The target is a SET domain-containing protein from Ceratobasidiaceae.

Target sequence: MSIDHLYQFPDLLEVDIHPGSFNSGLKSLTTFKKDQVVAFLTGMSRVQAKSWSTVQCGPGPNDHLELNSVLVYANHSCSPNVIVDVGASDSNKWHFRALKDISPGDDITFFYPSTEWDMMQAFDCKCQEKNCLGNIQGSKYLTYEEVEARGFVSPHIAQLMEERDGGCDTSSRNSD

Starting minibinder sequence: MEEVYNKLVEALETGKISKEELKELLKDYLDELFKMIDSIPDVRVVKEEGNSVILNLGKRFQMRYYKDGSLRLRAISQ

Predicted starting complex, target first:
Amino acid sequence: MSIDHLYQFPDLLEVDIHPGSFNSGLKSLTTFKKDQVVAFLTGMSRVQAKSWSTVQCGPGPNDHLELNSVLVYANHSCSPNVIVDVGASDSNKWHFRALKDISPGDDITFFYPSTEWDMMQAFDCKCQEKNCLGNIQGSKYLTYEEVEARGFVSPHIAQLMEERDGGCDTSSRNSD
Amino acid sequence: MEEVYNKLVEALETGKISKEELKELLKDYLDELFKMIDSIPDVRVVKEEGNSVILNLGKRFQMRYYKDGSLRLRAISQ
Repeated sequence: MSIDHLYQFPDLLEVDIHPGSFNSGLKSLTTFKKDQVVAFLTGMSRVQAKSWSTVQCGPGPNDHLELNSVLVYANHSCSPNVIVDVGASDSNKWHFRALKDISPGDDITFFYPSTEWDMMQAFDCKCQEKNCLGNIQGSKYLTYEEVEARGFVSPHIAQLMEERDGGCDTSSRNSD
Repeated sequence: MEEVYNKLVEALETGKISKEELKELLKDYLDELFKMIDSIPDVRVVKEEGNSVILNLGKRFQMRYYKDGSLRLRAISQ
């Protein structure tokens, strides 16, 4: 992560760091109202392969991006307060948006399977929410309803679920 | 972590801590912190406020280090 990441949102967001590997988070410095844009994905870059820090932005195996900002510190929650919207055809419109009201000091969290189909590394969620799914591996291992219940389903996730669940035209498989 | 906090409070007497000493105190934290500390000219220990000690990392960044071992990092707005 570039040190310059900290300049992109100086009065909006703050990085929270604890000892140990992968022990960080993103905090709000201000109030966001439900449906307010928290941050556009300025500085993001397309990459060919997923990694620990990438966000999936399409249905293909190479559809990933690096956020290149403090947004990379946003943790997973099964009851998130933001969504990551990468559905627009114009990537300049891609953004984090508040799913509910956010107060100063709140963690900024999103539901990782809302963008990630098959995560590089699964983990056991520690969010402690009543609706927690436990082991988080991506939407490949979830129903549409489970992802929708967390507030957002990316168009590429919906597409991949349709393909998994037999929405594909089986006649085209035999004609080729 | 309470030991790190107390050493930062002690540094308030001079208002300064070397980059080498700060990196040693934070040795169990993310590698990105070390790169950031290497990139700035000096570290000033500014004040204790509530449950935190405030450090200025050059003129570019501010760190708040809490008694519980958490820290918060932000750019200094210009």

Every structure and outcome here is a computed prediction, and none rests on a binding measurement.

The first mutant combines Y29L, F61M, S70A and L73R, and it scores far below the starting design, which remains the reference. Originally, the binder's Y29 rests on target H18 and P19, F61 on I3, L6 and Y7, S70 on H18, and L73 on L6. The mutant cannot be placed reliably on the target, and no single swap can be blamed.

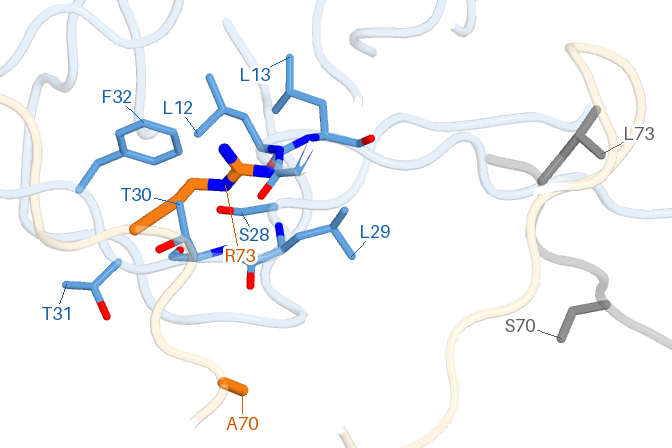
L73R and S70A near target D11, L13 and L29, with the mutant laid onto the earlier pose; old side chains are gray, new ones orange and target residues blue. Each close-up shows one of several predicted models, with close polar atoms joined by dashes; the text follows the consensus of the predictions, so the two can differ.

L73R alone, in the binder's fourth strand, comes out behind in the prediction. Arginine keeps the backbone hydrogen bond to target V15, but its side chain lies against V15 where leucine met L6. A charged group probably suits this hydrophobic patch poorly.

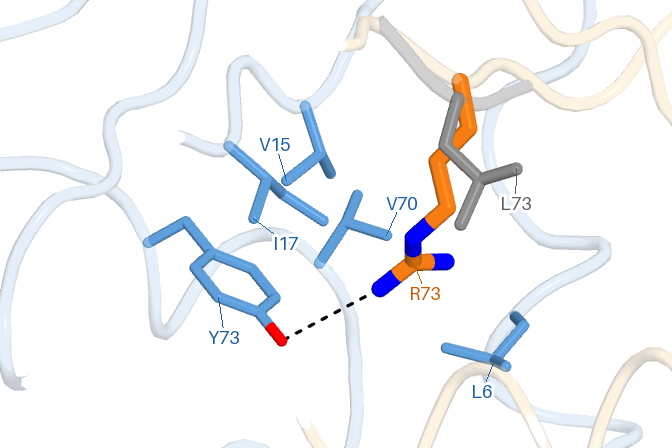
L73R with target L6, V15, I17, V70 and Y73.

Y29L, in a binder loop, scores above the starting design and becomes the reference. Leucine gives up tyrosine's contacts with target H18 and P19 and finds no steady partner. The binder repositions, however: its R74 forms a salt bridge with target E14, and the backbones of A75 and I76 hydrogen-bond to target D11 and Y7. The benefit may come from these distant gains.

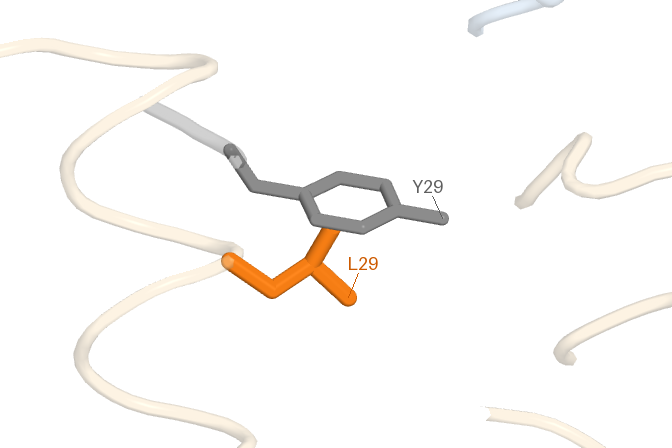
Y29L, with the old binder laid onto the new pose and no target residue close enough to draw.

L71F, in the fourth strand, comes out far behind. Like leucine, phenylalanine touches target I17 and hydrogen-bonds to it through the backbone, but the binder moves and its I76 loses the bond to target Y7. The ring may be too bulky for the previous fit.

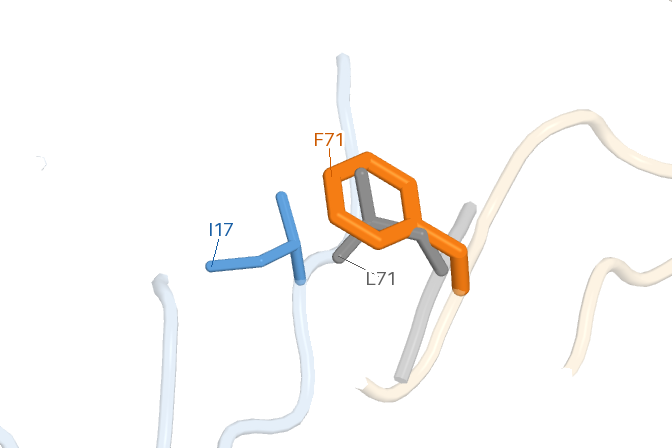
L71F beside target I17.

With R74K, on the same strand, the prediction is about level, and the reference is unchanged. Lysine still lies against target E14 but loses arginine's salt bridge to it and the contact with target L29. That bridge appears dispensable, though new contacts elsewhere may compensate.

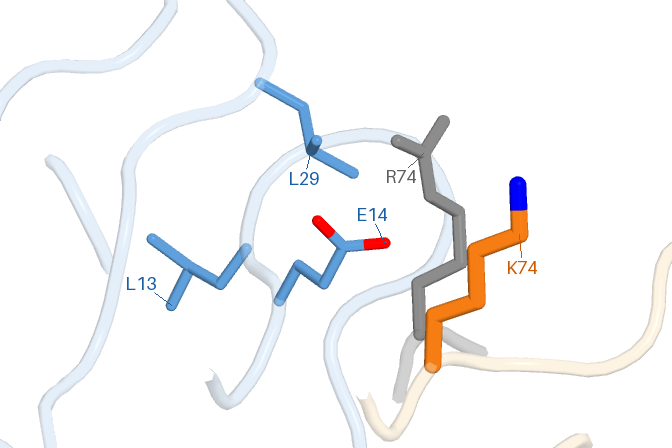
R74K with target L13, E14 and L29.

A75W, one position along, scores far below the reference. Alanine fits against target Y7 and P10 and makes a backbone hydrogen bond to D11. Tryptophan touches Q8 and P10 but lacks that bond, and the displaced binder loses F61's contacts with target I3 and L6. There seems to be too little room for so large a side chain.

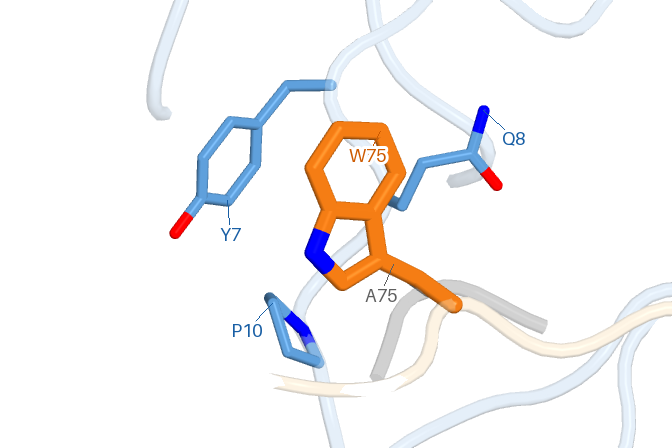
A75W with target Y7, Q8 and P10.

I76K, in the loop after that strand, falls behind in the prediction. Isoleucine's backbone hydrogen-bonds to target Y7, whereas lysine only grazes P10 and D11. Its positive charge finds no salt bridge with D11 that might offset the lost bond.

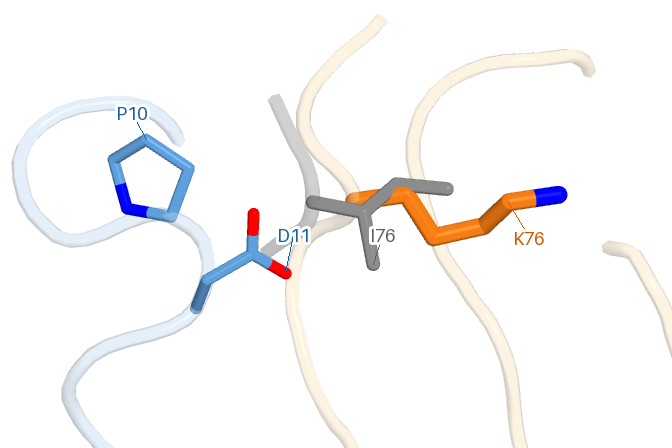
I76K near target P10 and D11.

R60I, in the loop before the third strand, comes out ahead and is carried forward. Arginine lay against target Y7, while isoleucine has no lasting target contact. Elsewhere, the binder's M1, L29 and E32 gain contacts with target P19, I17 and W52, respectively, and I76 loses its bond to Y7. Any benefit looks indirect, since the local contacts do not explain it.

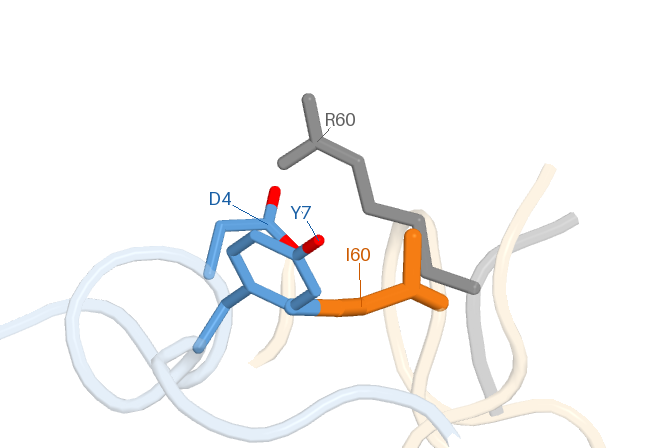
R60I near target D4 and Y7.

The loop swap L30P scores below this new reference. Proline sits more closely against target I17 than leucine did, but the binder's L29 leaves I17, and its E32 and L33 let go of target Y73. Proline restricts the backbone, which may disturb its neighbors.

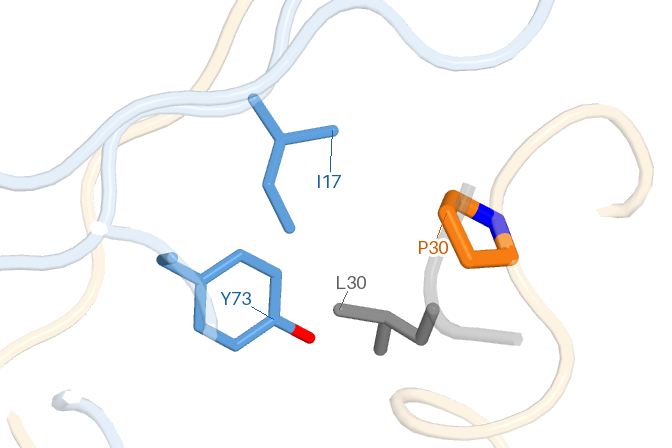
L30P with target I17 and Y73.

L73I lands far behind in the prediction. The backbone bond to target V15 survives, while binder L29, K35 and M36 lose their contacts with target I17, W52 and N68. Isoleucine is as hydrophobic as leucine but branches nearer the backbone, so shape probably matters here as well.

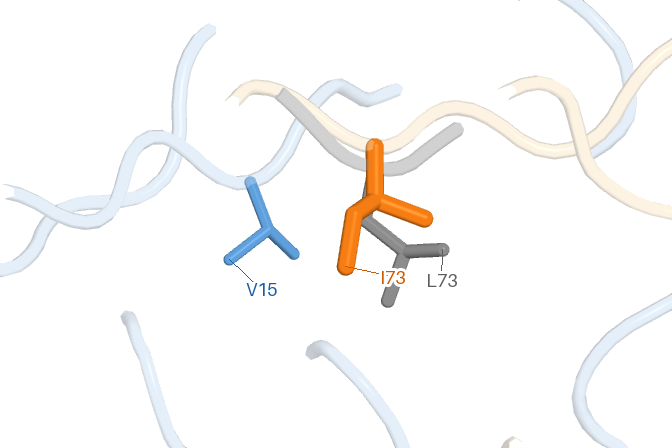
L73I beside target V15.

F61I, in the third strand, scores far below the reference. Isoleucine keeps phenylalanine's contacts with target I3 and L6 and adds Y7, so the local packing does not account for the drop. The cost may lie elsewhere, as binder E32 trades packing against target Y73 for a hydrogen bond, L33 loses Y73 and K35 loses W52.

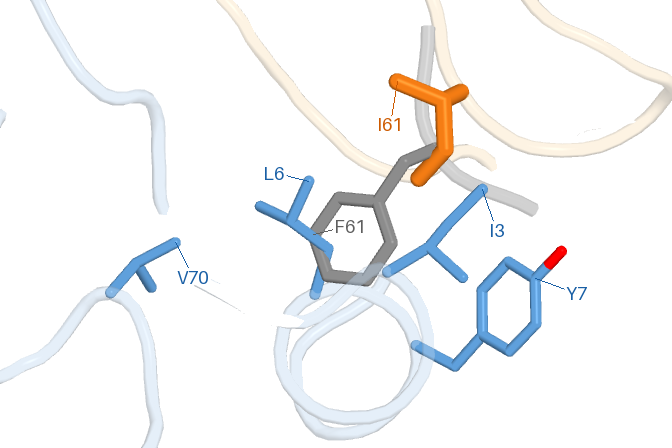
F61I with target I3, L6, Y7 and V70.

M36F, in the third helix, comes out behind. Methionine reaches target L6, N68, S69 and V72, while phenylalanine meets only I3 and L6. Binder E32 and L33 also lose their hold around target W52 and Y73, suggesting that the rigid ring fits this arrangement less well than a flexible chain.

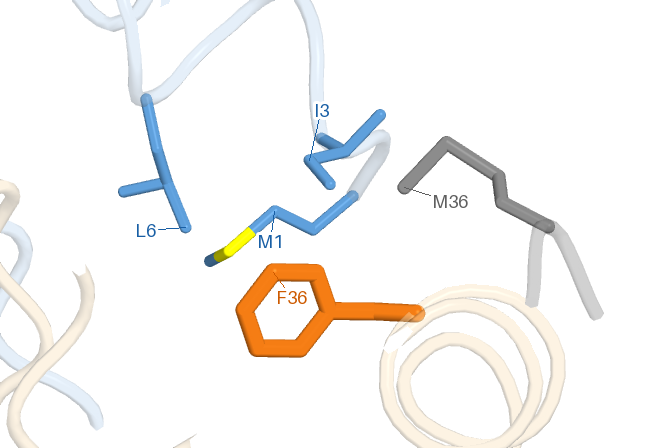
M36F with target M1, I3 and L6, the old binder laid onto the new pose.

The next mutant joins L29Y, L30P, M36F and F61I, and it scores above the reference and replaces it. The binder settles differently: restored Y29 spans target I17, H18 and P19, P30 meets I17, F36 lies on I3 and D4, and I61 touches L6. Binder D28 gains a backbone bond to target G20 and S70 a hydrogen bond to D16, while contacts with W52 disappear.

L30P, M36F and F61I each lost ground alone, and L29Y undoes an earlier gain. The swaps probably suit the new position as a group, and none can take the credit individually.

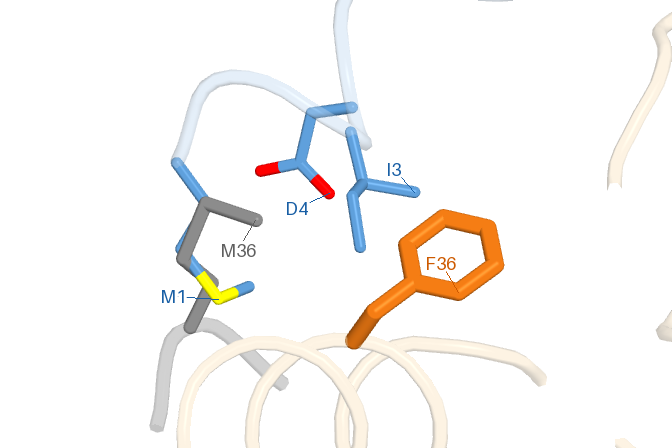
M36F with target M1, I3 and D4, the old binder laid onto the new pose.

R72F, in the fourth strand, comes out far behind. Both side chains lie across target E14, D16 and K27, but phenylalanine cannot make arginine's salt bridge to D16, and binder S70 loses its bond to D16 too. Pairing with this acid seems to outweigh any repulsion between arginine and target K27.

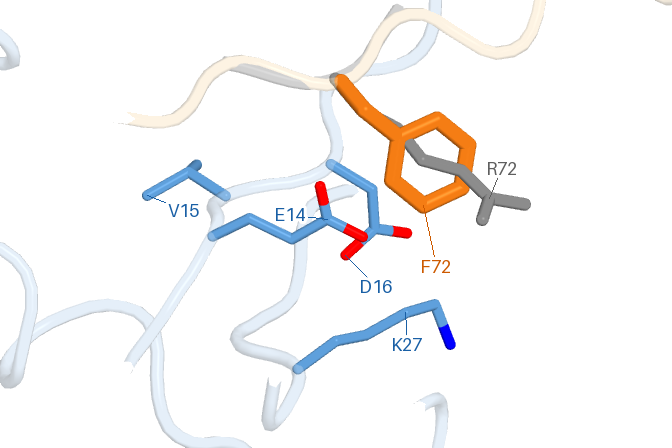
R72F with target E14, V15, D16 and K27.

Together, I61M, L71D, R72Q and L73E score far below the reference. Beforehand, binder I61 and L73 touch target L6, L71 and L73 bond to the backbone of I17 and V15, and R72 pairs with D16. Afterward, no dependable binding position emerges. Adding acids and removing a positive charge opposite target E14 and D16 is a plausible cause, though the swaps cannot be separated.

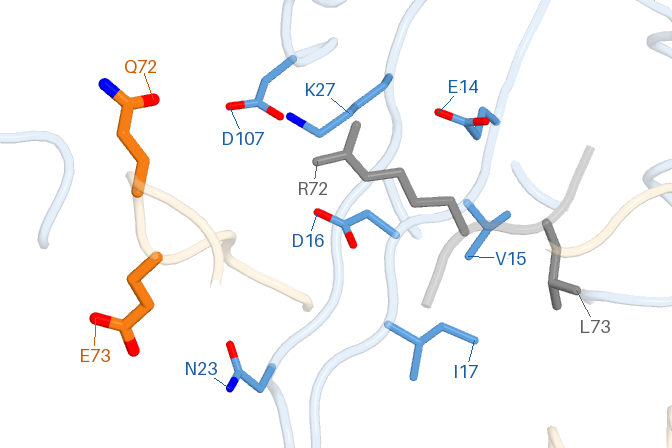
R72Q and L73E near target E14, V15, D16, I17 and K27, with the mutant laid onto the earlier pose.

I61L scores about the same as the reference, which is kept. Leucine touches target L6 just as isoleucine does, although binder F36 loses its contact with target D4. In this arrangement, either aliphatic shape seems adequate.

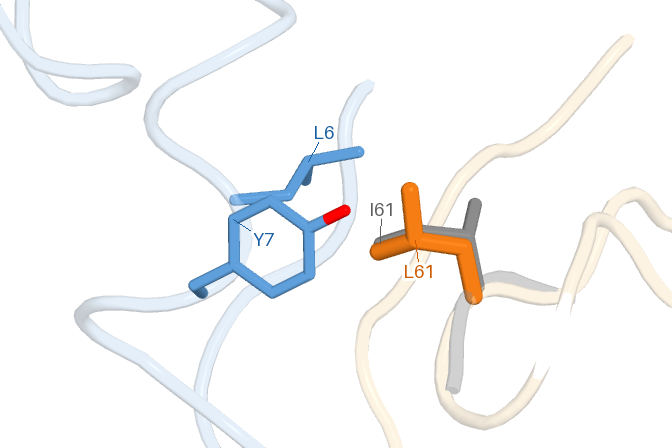
I61L with target L6 and Y7.

The best design overall carries L30P, M36F, R60I and F61I, with position 29 back to tyrosine. It scores far above the start, and its interface is predicted with confidence.

Final sequence: MEEVYNKLVEALETGKISKEELKELLKDYPDELFKFIDSIPDVRVVKEEGNSVILNLGKIIQMRYYKDGSLRLRAISQ

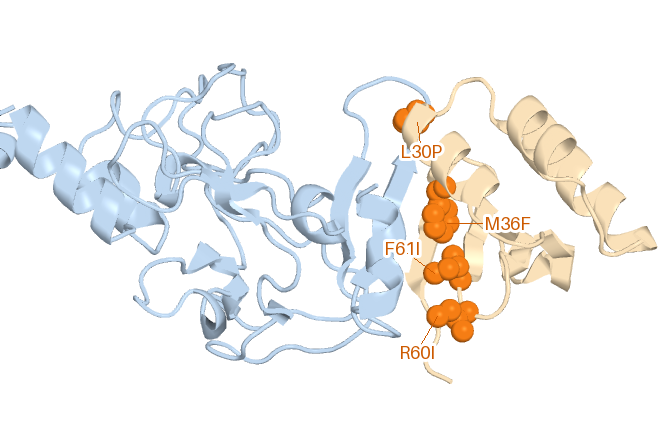
The final complex, with the target pale blue, the binder pale orange and side chains that differ from the start as orange spheres.

The predictions favor a binder strand that runs along the target's own, with backbone hydrogen bonds from binder L71, L73 and A75 to target I17, V15 and D11. Along it they prefer leucine at 71 and 73, a small residue at 75, and arginine at 72 to pair with target D16. Position 74, facing target E14, accepts arginine or lysine.

Around that strand, the favored design covers target I3, L6 and Y7 with hydrophobic side chains, including F36, I60 and either isoleucine or leucine at 61. Its Y29 and P30 cover target I17 to P19. The residues at 29, 30, 36 and 61 are best judged together, because their combined effect differs from their separate ones. The predictions argue against large rings at 71 and 75, phenylalanine at 72, a charge or isoleucine at 73, and lysine at 76.